An arginine on one strand of tRNA-dihydrouridine(20/20a) synthase meets the starting minibinder twice, through a salt bridge and a backbone hydrogen bond. The rest of the site mixes charged residues with hydrophobic patches on loops, and the binder, 91 residues long, reaches them with helices and loops of its own.

Target sequence: MNVNKTAPNGAETRANQGSQANKPSRRMSVAPMLDWTDRHYRYFARQITRHTWLYTEMVTTGALLNGDVARHLRFDEAEHPVALQLGGSEPSELAACAKLAQEWGYDEVNLNVGCPSERVQKGAFGACLMAEPQLVSDCVKAMRDAVEIDVTVKHRIGIDQIEHYDYLREFVDTVAEAGCHTFIVHARNAILKGLSPKENREIPPLKYDYVYRLKRERPDLEILINGGVKTNAEIAEHLKHVDGVMVGREAYHNPWLMAEWDALFYGDAAAGPEREAVVDAMMPYVTARLGDGSNVRHIARHILGLFQGLPGARNWRRMLSDAKLLDGADAGLLRQAYEATQAGRRS

Starting binder: GVTEGELKAEFEKFIYFLFENADMAGDEEEVELANRMLKSILNEIARIFPELKKARGLTMKDFSEFFKWAEKNKKFLTLNGFIEWIKEKLR

Predicted complex (target, then binder):
Amino acid sequence: MNVNKTAPNGAETRANQGSQANKPSRRMSVAPMLDWTDRHYRYFARQITRHTWLYTEMVTTGALLNGDVARHLRFDEAEHPVALQLGGSEPSELAACAKLAQEWGYDEVNLNVGCPSERVQKGAFGACLMAEPQLVSDCVKAMRDAVEIDVTVKHRIGIDQIEHYDYLREFVDTVAEAGCHTFIVHARNAILKGLSPKENREIPPLKYDYVYRLKRERPDLEILINGGVKTNAEIAEHLKHVDGVMVGREAYHNPWLMAEWDALFYGDAAAGPEREAVVDAMMPYVTARLGDGSNVRHIARHILGLFQGLPGARNWRRMLSDAKLLDGADAGLLRQAYEATQAGRRS
Amino acid sequence: GVTEGELKAEFEKFIYFLFENADMAGDEEEVELANRMLKSILNEIARIFPELKKARGLTMKDFSEFFKWAEKNKKFLTLNGFIEWIKEKLR
């Protein structure tokens, strides 16, 4: 069932209706971010925003096919709608991993097109899948043939010095012919040359107008925009032009940005969350995760931004990043850190 | 401990991270994460390959040398390629 065929207002989430209604639209999503959007972060984000799509950090096909599947794919039912992002370039391997995603109950499988192609051996050092639209199309087709859940792609607008719209449009047209309906577009070129984390290099400009034009020319596709989004006003502006907005770093470092998304972008007028309620919800989650091999530090690292911009934020961060306090801690540390935010507040 | 197959997957993940964040040059948090991932990889290399225990002392600057070496010599950005380079560097 396609979100375009969902009843207008009352069918945006399964949880809201308790019926066979479709998933909420992809109007809002948090970007896959390696080392950041693990299951603990996603559970935390879900305490703030109910309808937003959440994405795993990228999981390689090699990790799934040769490793501990459960370690990579486990998630809490509260995370829905939740998507698995895959990294890989072999159609048969991606199809097998998409089957695993469906078996584990993911709502979507997403292909990371920005990753390096494993075909660099032909002298194209640093080449990525964005340079190989037909290979991406083959990968998407193989995944779609294997599953019923949505198969989506996340990609850039171009590569290095190729900054014309026709490149983006031809890429999208090629992948859409494989049946891909949903495109998440990071509005910046990929950088393939000079790959060194310490090397300063010129950052390509964000070209939001290319993504807007893509949506105008392909109104039949679901087009999401990603890159540089920091405020709800910016989100509202983008949504005038495209179907959805994917927010990356700001959703991690300032998670309270998400607190208004249900109301602003999904029309859900229910009372928004309170920061203390999020702390209260995280405490039993921490307790449960201690029982299955996690510890407080694995969770605490992802919630440091909960009080961003408020008095007491420094105390919250300090207590939840202090190695001595974290050693042997239980969920009570979250309560103590919350109380430290209240002791320093004047409002 | 991490198996050799798991280490390979972690190395691939590290390479993908560097590609994904190439346009974030100079971002302190991205640099710190890259350093932590590399340190973890080097510790596991030293553990799994005892003859390479000095690999624990390598840095992101050294890893940048591997990138340049791989680009110049048309080598793959793989765990095996990195271990090959380490053996030559530590010889």
């Amino acid at each position: 069932m396609n979100v375009n065929k969902t009843a207008p207002n009352g069918a945006e989430t399964r949880a809201n209706q308790g019926s066979q209604a479709n998933k909420p639209s992809r109007r809002m999503s948090v970007a896959p971010m390696l080392d950041w959007t693990d299951r603990h972060y996603r559970y935390f984000a879900r305490q703030i925003t109910r309808h937003t799509w959440l994405y795993t950090e990228m999981v390689t096909t090699g990790a799934l096919l040769n490793g501990d599947v459960a370690r990579h794919l486990r998630f809490d039912e509260a995370e829905h709608p939740v998507a698995l992002q895959l990294g890989g370039s072999e159609p048969s391997e991606l199809a097998a991993c998409a089957k695993l995603a469906q078996e584990w109950g993911y709502d979507e499988v997403n292909l990371n097109v920005g990753c390096p192609s494993e075909r660099v051996q032909k002298g194209a050092f640093g080449a990525c899948l964005m340079a190989e639209p037909q290979l991406v199309s083959d990968c998407v087709k193989a995944m779609r043939d294997a599953v019923e859940i949505d198969v989506t792609v996340k990609h850039r607008i171009g590569i290095d010095q190729i900054e014309h719209y026709d490149y983006l449009r031809e890429f999208v047209d090629t992948v859409a012919e494989a049946g891909c309906h949903t495109f998440i577009v990071h509005a910046r070129n990929a950088i393939l040359k000079g790959l060194s984390p310490k090397e300063n290099r010129e950052i390509p400009p964000l070209k939001y107008d290319y993504v807007y034009r893509l949506k105008r020319e392909r109104p039949d596709l679901e087009i999401l925009i990603n890159g540089g989004v920091k405020t709800n006003a910016e989100i509202a502006e983008h949504l005038k032009h495209v179907d959805g907005v994917m927010v990356g770093r700001e959703a991690y470092h300032n998670p309270w940005l998400m607190a208004e998304w249900d109301a602003l972008f999904y029309g859900d007028a229910a009372a928004g969350p309170e920061r203390e309620a999020v702390v209260d919800a995280m405490m039993p989650y921490v307790t449960a995760r201690l029982g299955d091999g996690s510890n407080v530090r694995h969770i605490a690292r992802h919630i440091l931004g909960l009080f961003q911009g408020l008095p007491g934020a420094r105390n919250w961060r300090r207590m939840l990043s202090d190695a001595k306090l974290l050693d042997g801690a239980d969920a009570g540390l979250l309560r103590q850190a919350y109380e430290a935010t209240q002791a320093g507040r004047r409002s | 401990g991490v198996t050799e197959g798991e280490l390979k997957a972690e190395f691939e993940k590290f390479i993908y991270f560097l590609f994904e964040n190439a346009d974030m040059a100079g971002d302190e948090e991205e640099v710190e994460l890259a350093n932590r991932m590399l340190k973890s990889i080097l510790n596991e290399i030293a553990r799994i390959f005892p003859e390479l225990k000095k690999a624990r002392g390598l840095t992101m600057k050294d890893f940048s040398e591997f990138f340049k070496w791989a680009e110049k010599n048309k080598k793959f950005l793989t765990l095996n390629g990195f271990i090959e380079w380490i053996k030559e560097k530590l010889r």

Every structure and outcome here is computed, with binding predicted from a model's assessment of the interface rather than measured. Each round edits the parent, the best binder so far.

## Round 1: K13W

The binder's K13, in helix 1, rests against target L34. With tryptophan in its place, predicted affinity falls sharply. The binder no longer has a reliable placement, perhaps because the rigid ring cannot fit where a flexible lysine does.

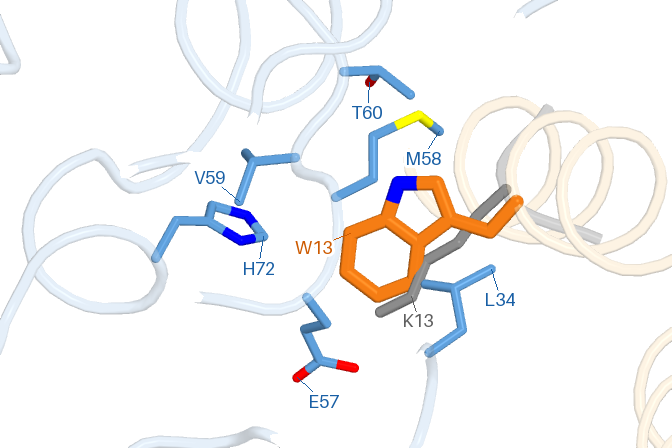
K13W, with the old side chain in gray, the new one in orange, and target residues including L34 and M58 in blue. Here and below, any dashes link polar atoms that lie close in one sampled model; the description keeps to bonds found in a majority of the models.

## Round 2: F17L+L18M

Further along helix 1, F17 touches target L34 and L18 touches target P197. Predicted affinity holds steady, so the parent stays. Both replacements keep those partners and M18 also reaches target L195, while binder M24 loses target R249. Other moderately sized hydrophobic side chains seem acceptable here.

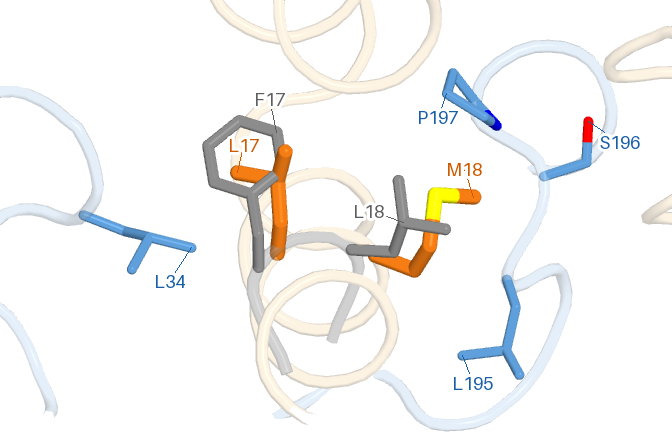
F17L+L18M beside target L34, L195 and P197.

## Round 3: E30Q

E30, in the binder's helix 2, forms a salt bridge with target R249. Removing its charge leaves predicted affinity about the same. Q30 lies against target W36, so either the bridge matters little or the new packing offsets its loss.

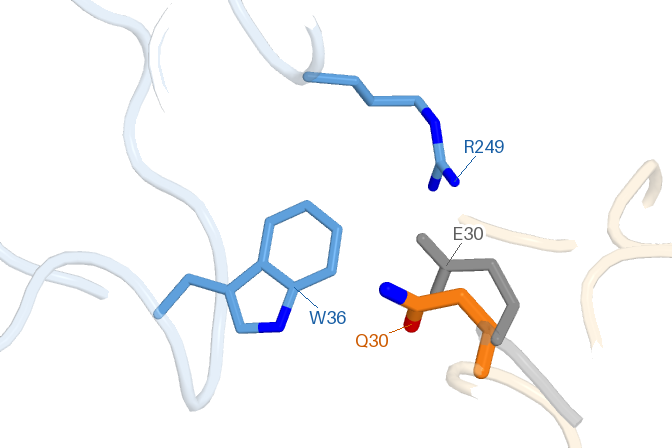
E30Q with target W36 and R249.

## Round 4: Y16F+E20Q

Binder Y16 nestles among target M58, C115 and P116, and E20, in the following loop, has a backbone hydrogen bond to that strand arginine, target R156. Predicted affinity falls. Yet those contacts survive, and F16 adds target N112 and G114. Losing a negative charge near R156 may be the cost, though the pair cannot isolate it.

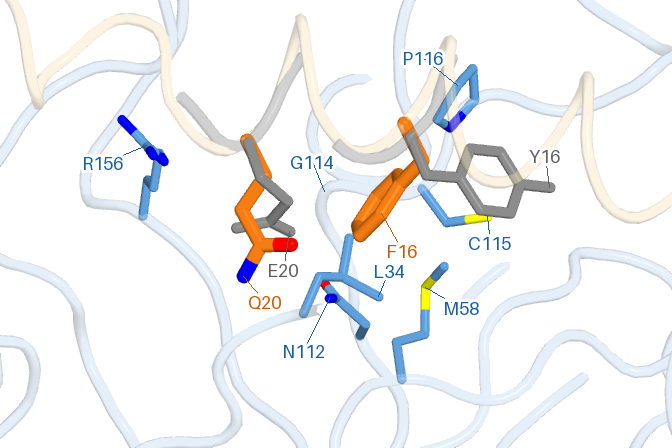
Y16F+E20Q among target M58, C115, P116 and R156.

## Round 5: N35M

N35, in binder helix 2, has no consistent partner on the target. Methionine here lowers predicted affinity. It finds no partner either, but binder F19 loses touch with target L192, hinting at an indirect effect.

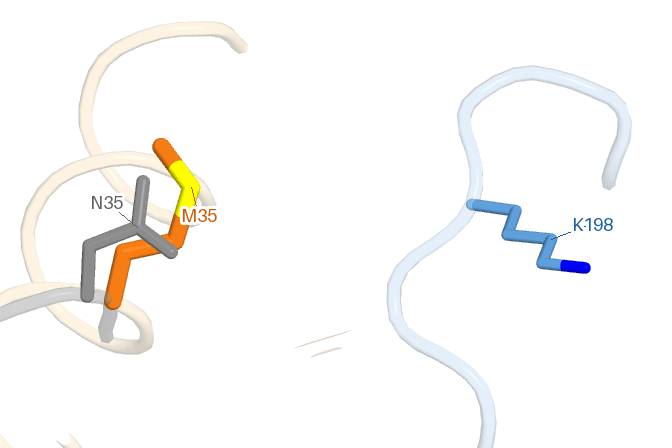
N35M, shown with target K198.

## Round 6: F17W+F67Y

Binder F17 leans on target L34, and F67, in helix 4, on target L195. The pair brings a fall in predicted affinity, and the modelled placement becomes uncertain. Both edits add bulk, so crowding at either spot is plausible.

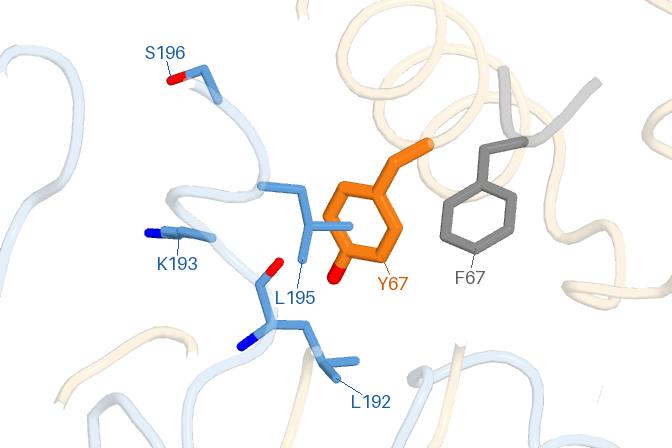
F67Y near target L192, L195 and S196.

## Round 7: E20R

This edit reverses the charge of binder E20, the backbone hydrogen bond partner of target R156. Predicted affinity drops. The bond persists, but the binder shifts, its D23 losing a salt bridge to target R188 and its M24 leaving target R249. A positive side chain is probably unwelcome beside R156.

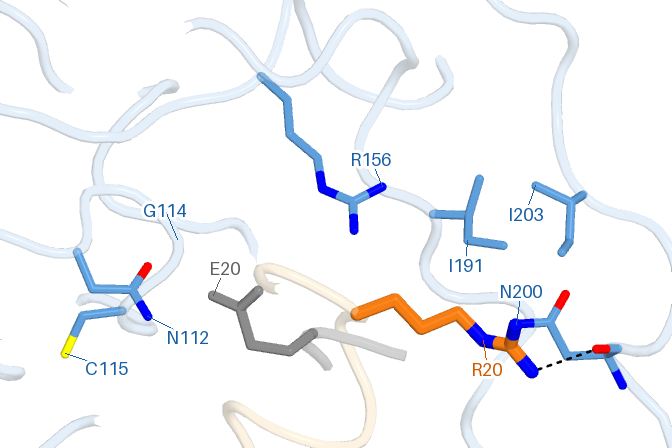
E20R with target N112, R156 and I191.

## Round 8: D23N+S64D

The binder's loop residue D23 pairs with target R156 and R188 and touches I191, while its S64 hydrogen bonds to target S196. Predicted affinity barely moves. N23 rests on target P204, and D64 keeps the hydrogen bond despite sitting near the target's negative E199. The salt bridges look dispensable in this pose, unless the edits cancel out.

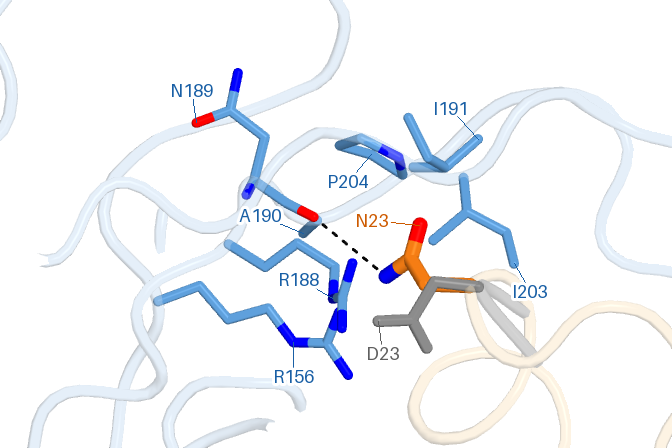
D23N among target R156, R188, I191 and P204.

## Round 9: F19V+E29I

Binder F19 contacts target G126, L192 and L195, and binder E29 has a salt bridge to target R249 and a hydrogen bond to H253. Here predicted affinity falls. V19 only grazes target R156, I191 and L195, while I29 meets target W36. The lost aromatic packing is a likely cause, although neither edit is tested alone.

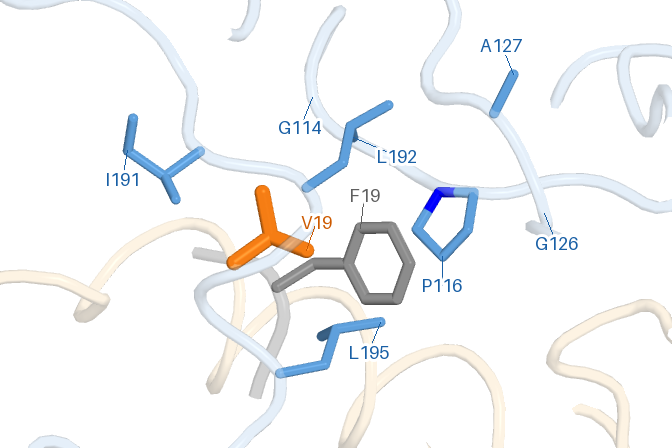
F19V facing target G126, L192 and L195.

## Round 10: E29H+E30M

Both binder glutamates pair with target R249, and E29 also bonds to target H253. Replacing them makes little difference to predicted affinity. Both new side chains settle against target W36, with H29 hydrogen bonding to it. These contacts may stand in for the salt bridges.

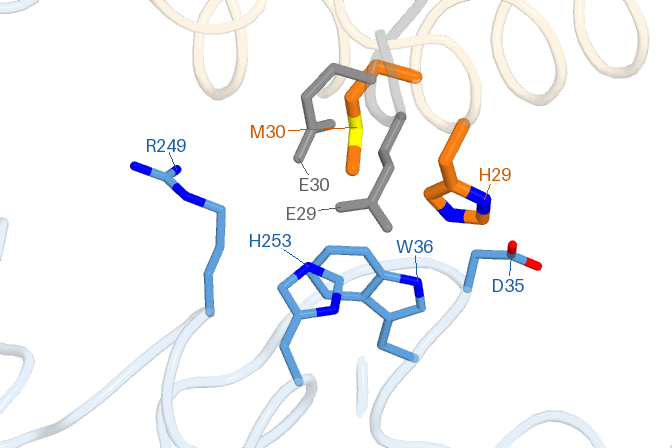
E29H+E30M with target W36, R249 and H253.

## Round 11: E71T

E71, in binder helix 4, lies against target F125. Predicted affinity is essentially unchanged with threonine. T71 keeps the contact, which apparently needs no charge, while binder Y16 slips off target P116.

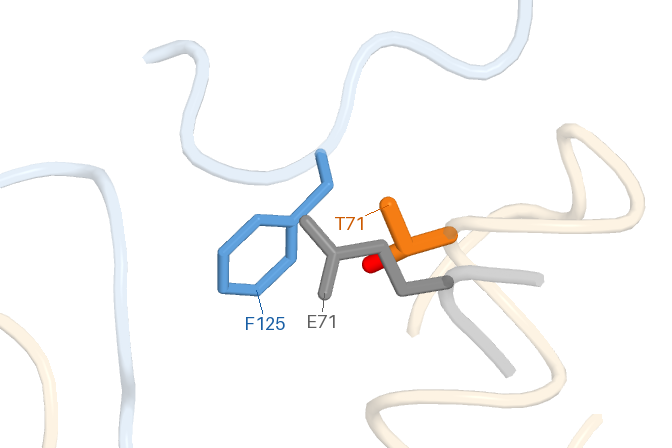
E71T next to target F125.

## Round 12: L33M+E71P

Binder L33 touches target D35, and binder E71 touches target F125. Again, predicted affinity stays level. The methionine keeps its partner and the proline has no stable one, but binder F76 gains target K122 and binder L77 gains a backbone hydrogen bond to target Q121, which may compensate.

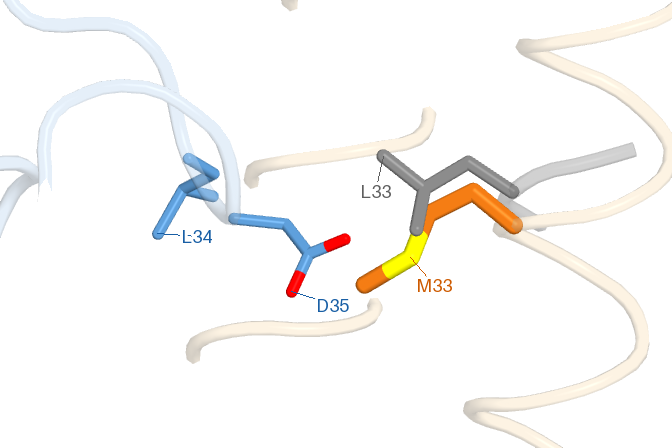
L33M beside target L34 and D35.

## Round 13: A22P+S64D

A22, in the binder's loop after helix 1, touches target I191, and S64 hydrogen bonds to target S196. Predicted affinity rises, and this design becomes the parent.

D64 keeps its hydrogen bond, while P22 presses against target R156 and H186 in a shifted pose. Binder D23 leaves target R188 for a pocket formed by A31, M33 and G248, with a salt bridge to target K154 and a hydrogen bond to N226. Proline may stiffen the loop into a shape that fits there. S64D brought no gain in round 8, which points toward A22P without isolating it.

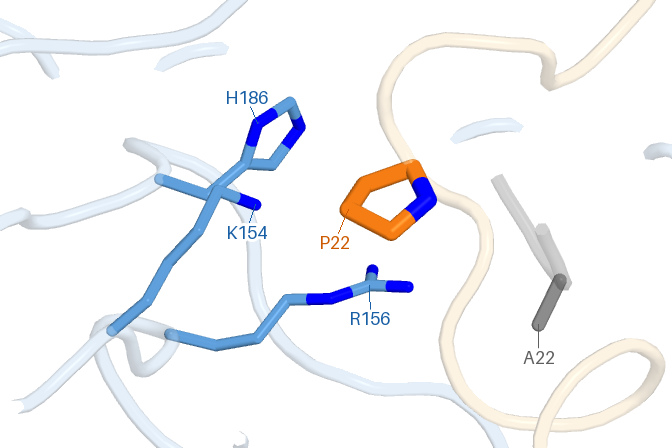
A22P with target K154, R156 and H186, the old binder overlaid on the new pose.

## Round 14: L18F+D23V

Binder L18 touches target P197, and D23 now occupies the pocket by target K154 and N226. The result is a fall in predicted affinity. F18 spreads over target L195, S196 and P197, but the pose shifts, V23 ends up at target I191 and P204, and binder P22 loses both partners. Valine cannot make the aspartate's polar contacts, which probably contributes.

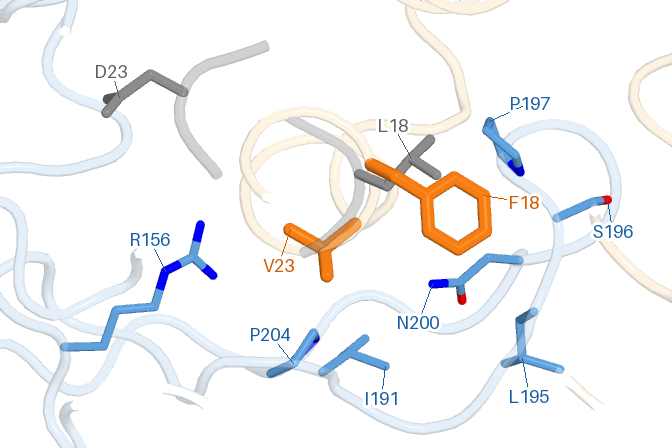
L18F+D23V with target I191, L195, P197 and P204, the old binder overlaid on the new pose.

## Round 15: E20D

In the parent, E20 touches target G114 and R156 and forms a salt bridge with the latter. Shortening it by one carbon raises predicted affinity, and the edit is carried forward. D20 keeps G114 and the salt bridge. No new contact explains the gain, though a shorter acid may lose less freedom on binding.

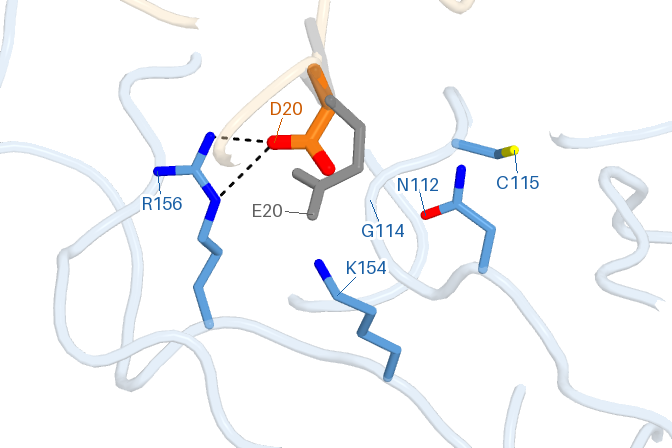
E20D near target G114 and R156.

## Round 16: D23Y

Binder D23, still bonded to target K154 and N226, now changes alone. Predicted affinity falls. Y23 lies outside the pocket, against target I203 and P204, and the shifted binder gains some polar contacts but loses packing on target G114, H186 and P197. As round 14 suggested, this pocket seems to suit a small acid.

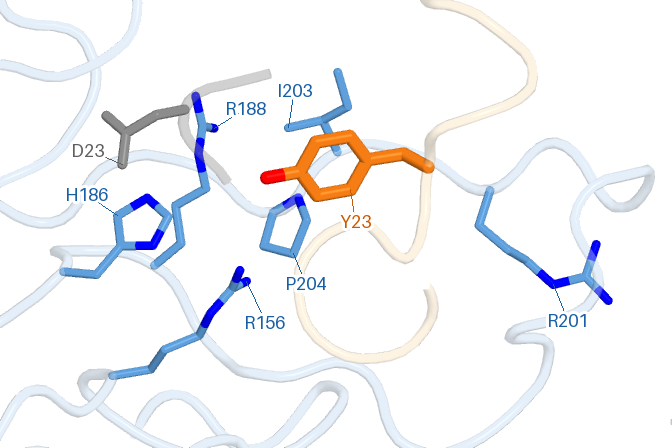
D23Y with target H186, I203 and P204, the old binder overlaid on the new pose.

## Round 17: Y16F+F76P

Binder Y16 sits among target M58, T60, G87, C115 and P116, and the binder's loop residue F76 rests on target Q121. Predicted affinity rises, and both edits are kept. F16 has the same neighbors, while P76 only brushes Q121, so the contacts do not explain the gain or assign it to either edit. Phenylalanine is at least tolerated at 16, adding suspicion to E20Q in round 4.

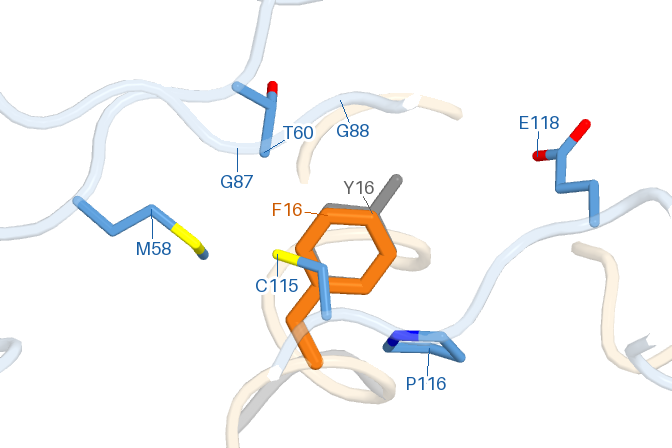
Y16F among target M58, T60, G87, C115 and P116.

## What this target wants

The best design carries Y16F+E20D+A22P+S64D+F76P, and its predicted affinity is far above that of the start.

Final binder: GVTEGELKAEFEKFIFFLFDNPDMAGDEEEVELANRMLKSILNEIARIFPELKKARGLTMKDFDEFFKWAEKNKKPLTLNGFIEWIKEKLR

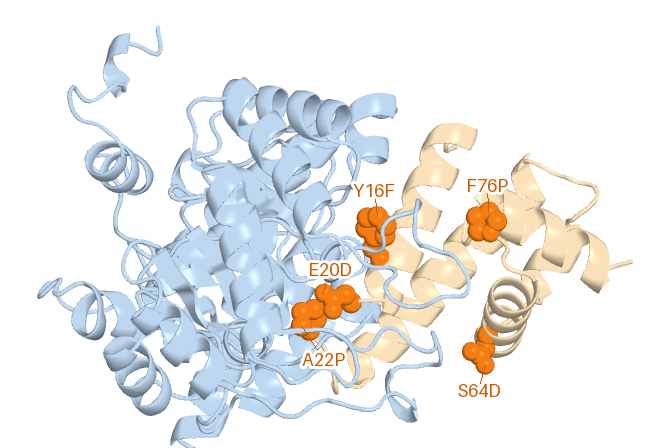
The final complex, with the target in pale blue, the binder in pale orange and the changed side chains as orange spheres.

The predictions favor a compact, acidic binder loop against the target's basic strands: aspartate at 20 for R156, proline at 22 against R156 and H186, and aspartate at 23 reaching K154 and N226. Around it, they favor hydrophobic packing, with an aromatic ring at binder position 16 near target M58 and P116, phenylalanines at 19 and 67 on target L195, and moderately sized hydrophobic residues at 17 and 18. Lysine suits binder position 13, beside target L34.

Binder positions 29, 30, 33 and 71 appear more forgiving, and either serine or aspartate at 64 can bond to target S196. The predictions argue against tryptophan at binder position 13, arginine at 20, methionine at 35 and, once its pocket is engaged, a hydrophobic or bulky residue at 23. On the weaker evidence of paired edits, they also discourage neutralizing 20, shrinking 19, or enlarging 17 and 67 together.